Reading the interface of a minibinder against GspJ

The target is GspJ, a Pseudomonas type II secretion system protein, possibly just one domain of it: AAKAFLRSSISQALPLDTSAEDDANSGFFEGSAQQLQFVATLPGELGGGIQVHTLGLKGPEGHRSLQVSFAQVQSAANGISLTPWGEPQVLLQNVESLTFSYRGLNPKGKPTGWIAEWPWPNRLPRAVRIDLQVKGTVKWVPEVVALRLDLSGGAGGE

The starting design is a minibinder of 91 residues: SMTDKLINQALDILNEMAQAGDKSRELITKFFMYYLERKRKLKRGEPETEENKVFTEETVREFEAIGRKLGIEDTPLFKEFIRLTRELARQ

Predicted structure:
């Protein structure tokens, strides 16, 4: 269930910049080793709409869970605004470690390899790797999710 | 501006379509690729002249083609989306 949700949601990331018009840190994909934030549609049974997804670990040391939270994309006088949507969802309990890494093309069109931070919030990586360990279980095989949008040829001006 | 108002209205329509499921995703993606291109040009100070503007009659034709591909061309939401994009092309 958690693996399927991660594959489905991350693969559908959209190039939708939700930052304020005057925000110097504009972008539509924020990836660090510990947190991933991106925009995708939400299934209708969860309320639907275009939502910012934030994935990461929450909870006290030793009792952390992998959670996803949502913010609804809304129109505003000066572009787009975000409103928290629903309650955060627990995808996995008792997570000991979580690391995201990213692979794609840099602005010069060259492959990056797997890097722990995606430094280009106005570009989508080609893939996200998820390394996760649940307490008391065998090691997860790392999950590699390819993003469905290939912006390297058609969106070169990003 | 009128362009900003029209873009906001189009966003509202796209949100309504997104609640219908993933079949509208290609349309949403294409619109926001143009939206991002416009935002980038504005941030660089580029003027929105007829030769330099992003939303054009060509973009309307692209959206119409996507609607036909998805089988939604006759739905009220898609028709309203197209009406708004035609108004954008006239700005």
């Amino acid at each position: 269930a958690a693996k399927a949700f991660l594959r489905s949601s991350i693969s559908q990331a959209l190039p939708l910049d939700t930052s304020a018009e005057d925000d110097a840190n504009s972008g539509f994909f924020e990836g660090s080793a510990q947190q991933l934030q991106f925009v995708a549609t939400l299934p209708g049974e969860l309320g639907g709409g275009i939502q910012v997804h934030t994935l990461g670990l929450k909870g006290p040391e030793g009792h952390r869970s992998l959670q996803v939270s949502f913010a609804q994309v809304q129109s505003a006088a000066n572009g787009i605004s975000l409103t928290p949507w629903g309650e955060p969802q627990v995808l996995l309990q008792n997570v000991e470690s979580l690391t995201f890494s990213y692979r794609g093309l840099n602005p010069k069109g060259k492959p990056t390899g797997w890097i722990a931070e995606w430094p280009w919030p106005n570009r989508l990586p080609r893939a996200v790797r998820i390394d996760l360990q649940v307490k008391g279980t065998v090691k997860w095989v790392p999950e590699v999710v390819a993003l469905r949008l290939d912006l390297s040829g058609g969106a070169g001006g990003e | 501006s009128m362009t900003d108002k029209l873009i906001n209205q189009a966003l509202d329509i796209l949100n309504e379509m997104a609640q219908a499921g993933d079949k509208s995703r290609e349309l949403i993606t294409k619109f926001f690729m143009y939206y991002l291109e416009r935002k980038r040009k504005l941030k660089r100070g580029e003027p929105e002249t007829e030769e330099n503007k992003v939303f054009t009659e060509e973009t309307v034709r692209e959206f119409e083609a996507i609607g036909r591909k998805l089988g939604i061309e006759d739905t009220p939401l898609f028709k309203e989306f197209i009406r708004l994009t035609r108004e954008l092309a006239r700005q």

The site consists mostly of loops and strands. The binder's first helix lies along the target's Gly49, Ile50, Val73, Ser75 and Ile80. Its second helix meets a largely hydrophobic surface that includes the target's Pro15, Leu16, Phe28, Leu149 and Leu151. All structures and binding outcomes here are computed predictions, not experimental results. Each variant edits the current lead, the best binder so far, and is compared with it.

What does Asp12→Pro + Tyr35→Arg do to the starting design? The variant ranks better and becomes the current lead. In the second helix, Tyr35 rests on the target's Leu16, whereas arginine hydrogen-bonds to the backbone of the target's Asp17 and Ser19, forms a salt bridge with Glu21 and touches Ile80. In the first helix, proline gives up the hydrogen bond from Asp12 to the target's Ser75. Arginine plausibly suits this acidic loop, but the pose also shifts, and neither edit can be credited alone.

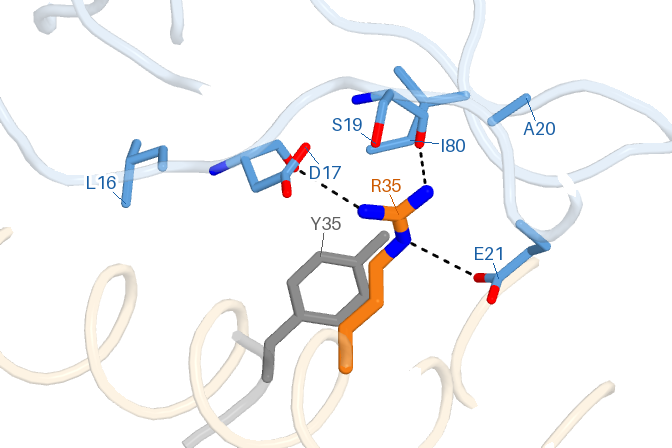
Tyr35→Arg beside the target's Leu16, Asp17, Ser19 and Glu21, with the old side chain gray, the new one orange and target residues blue. Throughout, dashed lines are the polar contacts of just the one model drawn; only those that persist from model to model count as bonds in the text.

How does Lys39→Gln fare? It is predicted to bind more tightly and is carried forward. In the current lead, this second-helix lysine hydrogen-bonds to the target's Ser19 and the backbone of Ala20, Asp23 and Asn25, while glutamine makes no lasting contact. The pose shifts, letting the binder's Arg25 hydrogen-bond to the target's Gln12 and the binder's Thr29 meet Leu14. The benefit may come from that new seating, since the local contacts do not explain it.

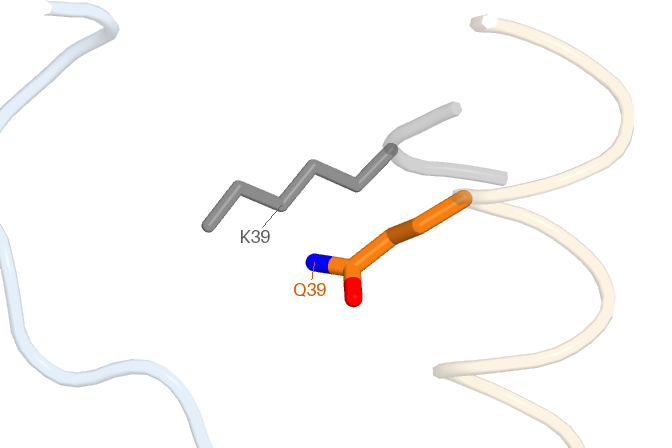
Lys39→Gln, with the old binder laid onto the new pose and no target residue close enough to be drawn.

What follows from Leu11→Phe + Leu14→Ile + Gln19→Thr, all in the first helix? This variant ranks far worse, and its position on the target is uncertain. In the current lead, Leu11 sits against the target's Val73 and Ile80, Leu14 grazes Ile50, and Gln19 brushes Gly47 to Gly49 and Gln72. Phenylalanine may be too bulky, or the β-branched isoleucine and threonine may strain the helix; the effects cannot be separated.

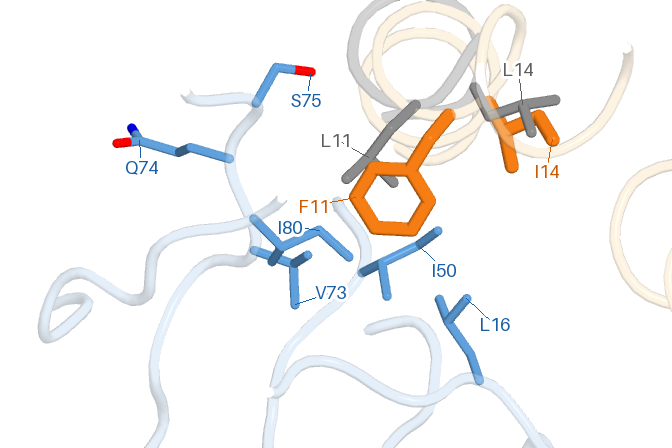
Leu11→Phe and Leu14→Ile near the target's Ile50, Val73 and Ile80.

What about Gln19→Phe alone? Predicted binding is far weaker. The ring lies against the target's Gly48, Gly49 and Gln72, which glutamine only skims. However, the binder's Asn15 loses its hydrogen bond to the target's Ile50 backbone, and the binder's Arg25 moves from Gln12 toward Thr41 and Pro43. A large ring here seems to gain contact at its neighbors' expense.

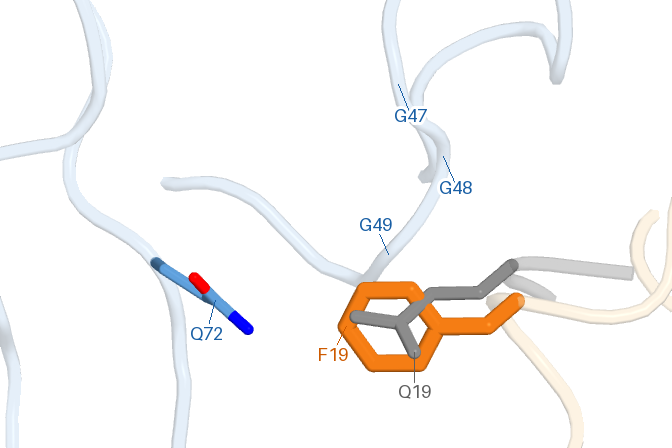
Gln19→Phe beside the target's Gly47, Gly48, Gly49 and Gln72.

Where does Leu36→Val land? It ranks worse than the current lead. Both side chains reach from the second helix to the target's Pro15 and Phe28, and the binder's Phe32 now touches Pro15 too, so the contacts offer little explanation. Valine is shorter and less suited to helices, and may fill the space less well.

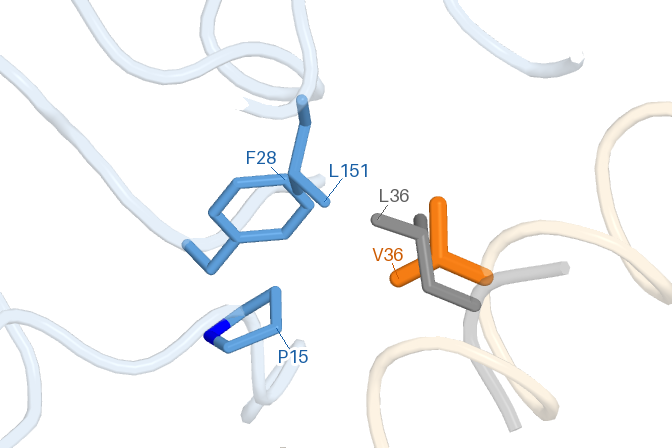
Leu36→Val with the target's Pro15, Phe28 and Leu151.

What happens with Phe32→Trp? The variant is predicted to bind far more weakly. Phe32, in the second helix, rests on the target's Leu16. Tryptophan keeps that contact, adds Ile50 and Val73 and hydrogen-bonds to the Asp17 backbone, but the binder adopts a different pose. The larger ring probably does not fit the existing arrangement.

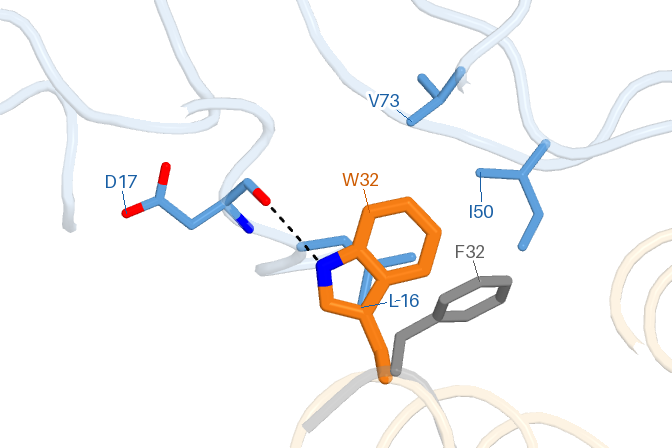
Phe32→Trp with the target's Leu16, Asp17, Ile50 and Val73, the old binder laid onto the new pose.

How does Gln19→Ser + Ala20→Tyr + Asp74→Asn compare? It ranks better, and all three edits enter the current lead. Serine hydrogen-bonds to the backbone of the target's Gly49, which glutamine merely brushes. Binder positions 20, in the first helix, and 74, in a loop, have no persistent target contact before or after. The binder's Leu11 also gains contact with the target's Ser75, and its Ala18 with Thr41. A small polar side chain may suit the glycine-rich loop, though serine's share of the gain is unknown.

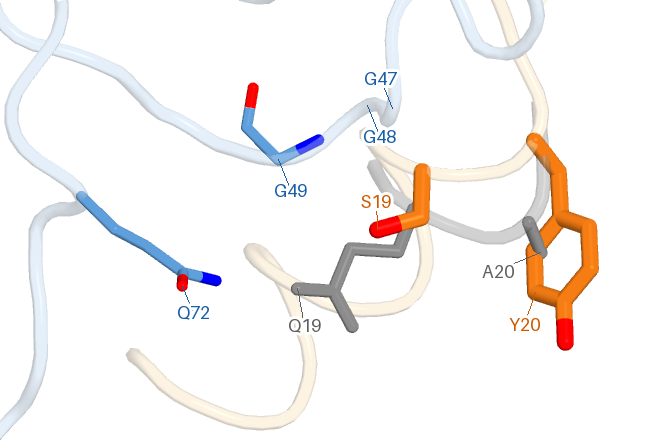
Gln19→Ser and Ala20→Tyr near the target's Gly47, Gly48, Gly49 and Gln72.

What is the effect of Met33→Asn? It ranks far worse. From the second helix, methionine lies against the target's Leu149 and Leu151. Asparagine trades this for a hydrogen bond to the Leu151 backbone, which apparently cannot repay the loss of hydrophobic cover over the leucines.

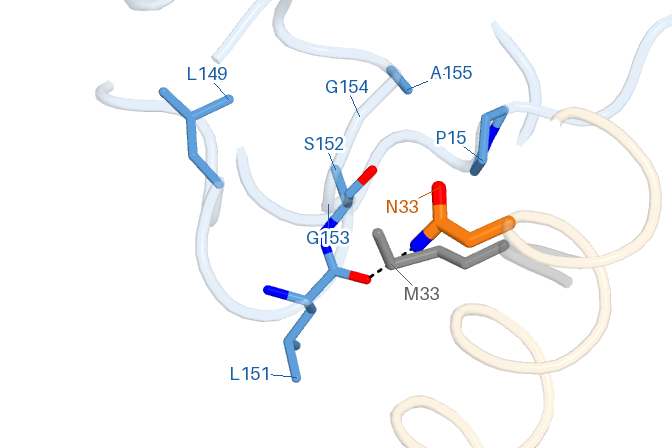
Met33→Asn beside the target's Pro15, Leu149 and Leu151.

What does Ile28→Ala bring? The prediction is for far weaker binding. Ile28, in the second helix, only lightly touches the target's Leu14, Thr41 and Ile50, and alanine loses even that. Such faint contacts hardly account for the drop. Isoleucine may fill a gap at the interface or help hold the binder's helices in place.

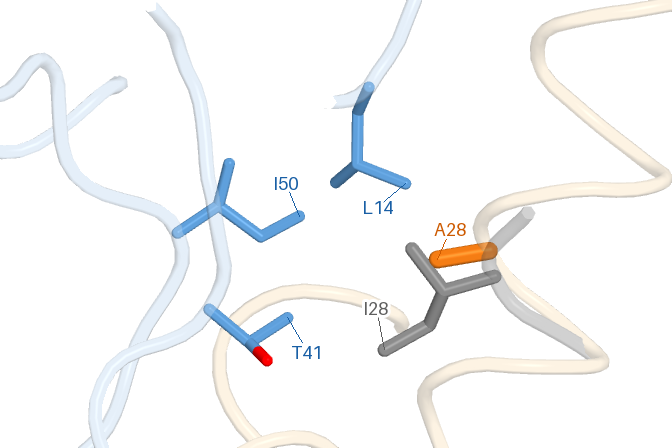
Ile28→Ala near the target's Leu14, Thr41 and Ile50.

And Ile28→Tyr, at the same position? This variant ranks far worse, with no reliable placement on the target. Its contacts therefore cannot be read. Since both a smaller and a larger side chain fare badly, the space by the target's Leu14, Thr41 and Ile50 appears to call for something of isoleucine's size and shape.

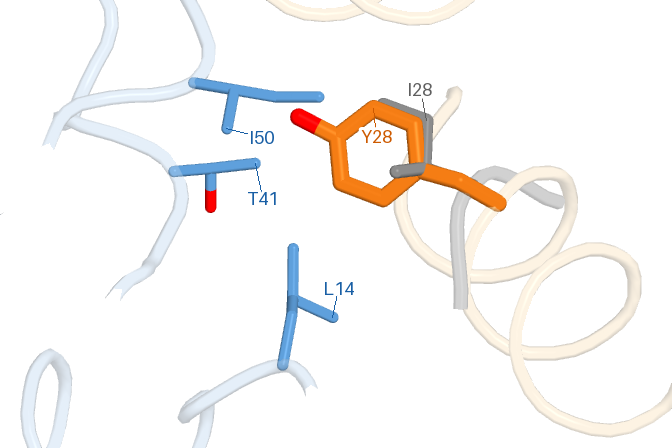
Ile28→Tyr near the target's Leu14, Thr41 and Ile50.

How does the binder respond to Arg25→Gln + Met33→Glu + Arg44→Gln, all in the second helix? It is predicted to bind far more weakly. Gln25 retains arginine's contact with the target's Gln12 and adds a hydrogen bond to Thr41. Glu33 touches the target's Leu149 but loses Leu151, and position 44 exchanges a glancing contact with Ala155 for one with Glu158. The binder's Arg40 also loses its hydrogen bond to the target's Asn122. A charge beside the leucines is a likely cause, in keeping with Met33→Asn, but it is not isolated here.

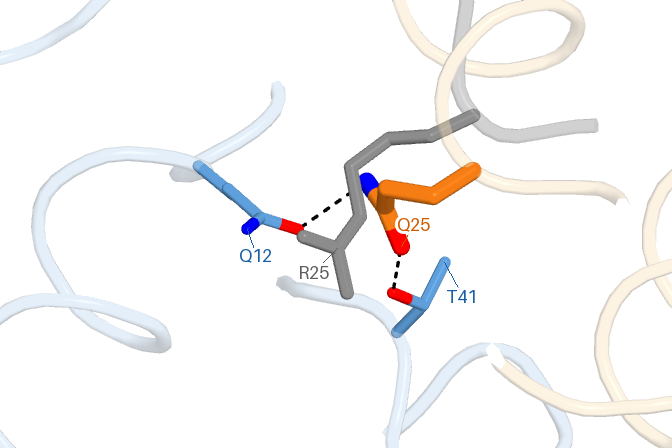
Arg25→Gln with the target's Gln12 and Thr41.

What comes of Arg40→Glu? The result ranks far worse. This second-helix arginine hydrogen-bonds to the backbone of the target's Asn122, lies against Ala155 and Glu158, and forms a salt bridge with Glu158. Glutamate holds none of these contacts. It cannot donate the hydrogen bond, and its negative charge probably repels Glu158.

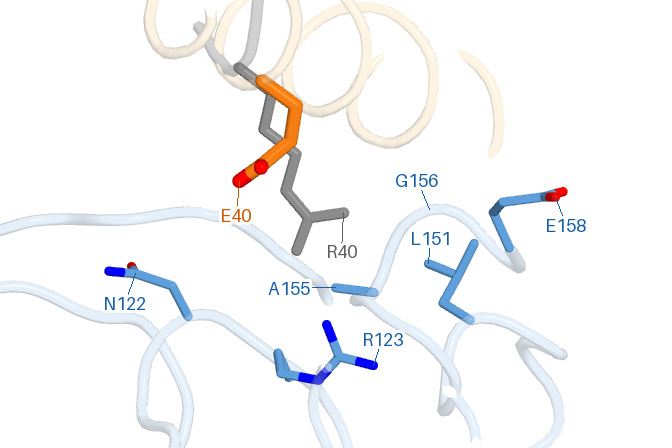
Arg40→Glu near the target's Asn122, Ala155 and Glu158.

What does Ala18→Gly do? It ranks far worse, and no dependable pose emerges. In the current lead, alanine's methyl group projects from the first helix against the target's Thr41 and Gly49. Glycine removes that group and makes a helix more flexible, and either could explain the loss.

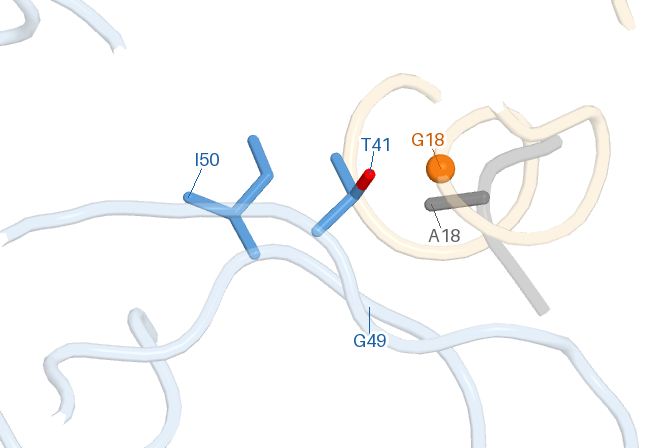
Ala18→Gly near the target's Thr41, Gly49 and Ile50.

How does Arg25→Gln fare by itself? It ranks about the same, and the current lead stays. Glutamine again touches the target's Gln12 and hydrogen-bonds to Thr41, so a positive charge seems dispensable here. This points to the edits at 33 or 44 for the earlier drop. The hydrogen bond from the binder's Ser19 to the target's Gly49 also disappears, suggesting that it is not essential.

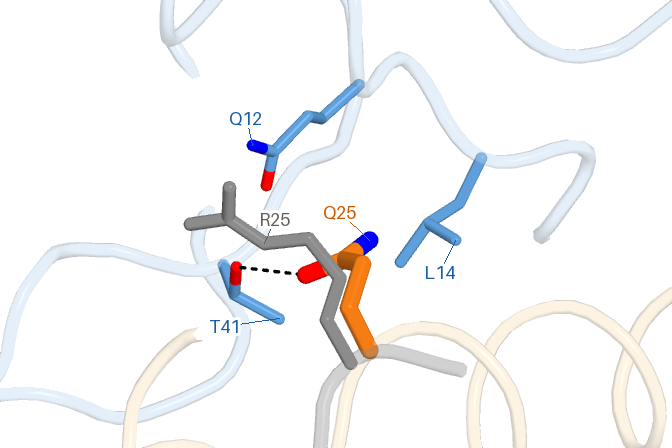
Arg25→Gln with the target's Gln12, Leu14 and Thr41.

What is the outcome of Asn8→Trp + Leu11→Arg + Arg25→Ile? Binding is predicted to be far weaker, and the pose is unresolved. In the current lead, Asn8 touches the target's Gly79, Leu11 nestles among Val73, Gln74, Ser75 and Ile80, and Arg25 meets Gln12. Putting a charge into Leu11's partly hydrophobic niche is plausibly costly, although tryptophan's bulk or isoleucine's shorter reach could contribute.

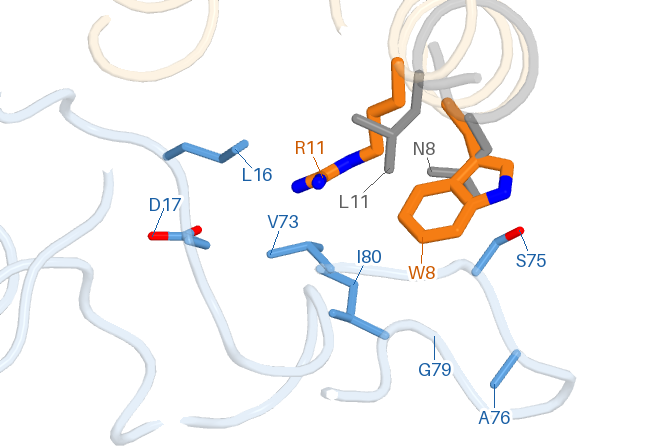
Leu11→Arg and Asn8→Trp near the target's Val73, Ser75, Gly79 and Ile80.

What changes with Asn8→Leu? The variant ranks better and becomes the current lead. Early in the first helix, asparagine rests on the target's Gly79, while leucine reaches both Gly79 and Ser75. Leucine probably covers this surface more fully, and it also favors helices more than asparagine does.

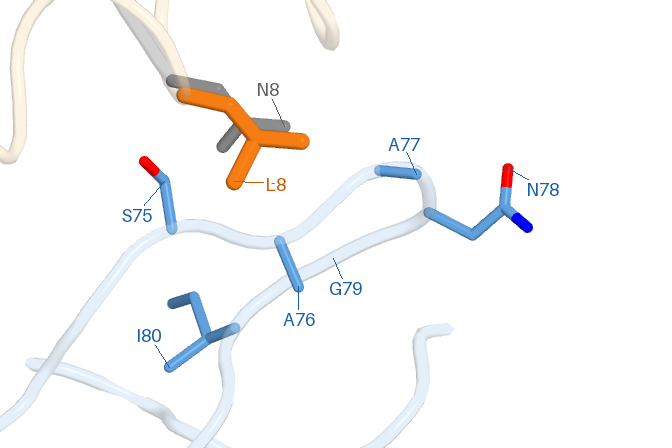
Asn8→Leu beside the target's Ser75, Gly79 and Ile80.

The best design overall carries Asn8→Leu + Asp12→Pro + Gln19→Ser + Ala20→Tyr + Tyr35→Arg + Lys39→Gln + Asp74→Asn. It ranks far better than the start, and its interface is predicted with confidence.

Its sequence is: SMTDKLILQALPILNEMASYGDKSRELITKFFMYRLERQRKLKRGEPETEENKVFTEETVREFEAIGRKLGIENTPLFKEFIRLTRELARQ

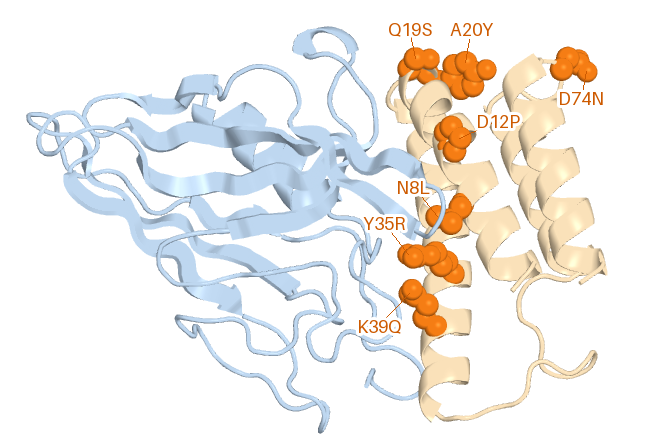
The whole final complex, with the target pale blue, the binder pale orange and the side chains that differ from the start as orange spheres.

For the binder's first helix, the predictions favor leucine at 8 and 11 against the target's Val73 to Ile80 stretch, and alanine at 18 against Thr41 and Gly49. Asn15, never edited, supplies hydrogen bonds to the backbone of the target's Ile50 and Val73. Position 19 accepts a small polar side chain.

For the second helix, they favor well-fitted hydrophobic side chains: Ile28, Phe32 on the target's Leu16, Met33 near its Leu149 and Leu151, and Leu36 on its Phe28. Arginine suits position 40, by the target's Asn122 and Glu158, and apparently 35, by the Asp17 backbone. Glutamine is preferred to lysine at 39 and matches arginine at 25. Like charges remain close between the binder's Asp4 and the target's Glu21, and between the binder's Arg25 and the target's Arg148.

The predictions disfavor larger rings at binder positions 19, 28 and 32, smaller side chains at 18, 28 and 36, a polar replacement for Met33, and a negative charge at 40. Added contacts can accompany weaker predicted binding when they unsettle the rest of the interface.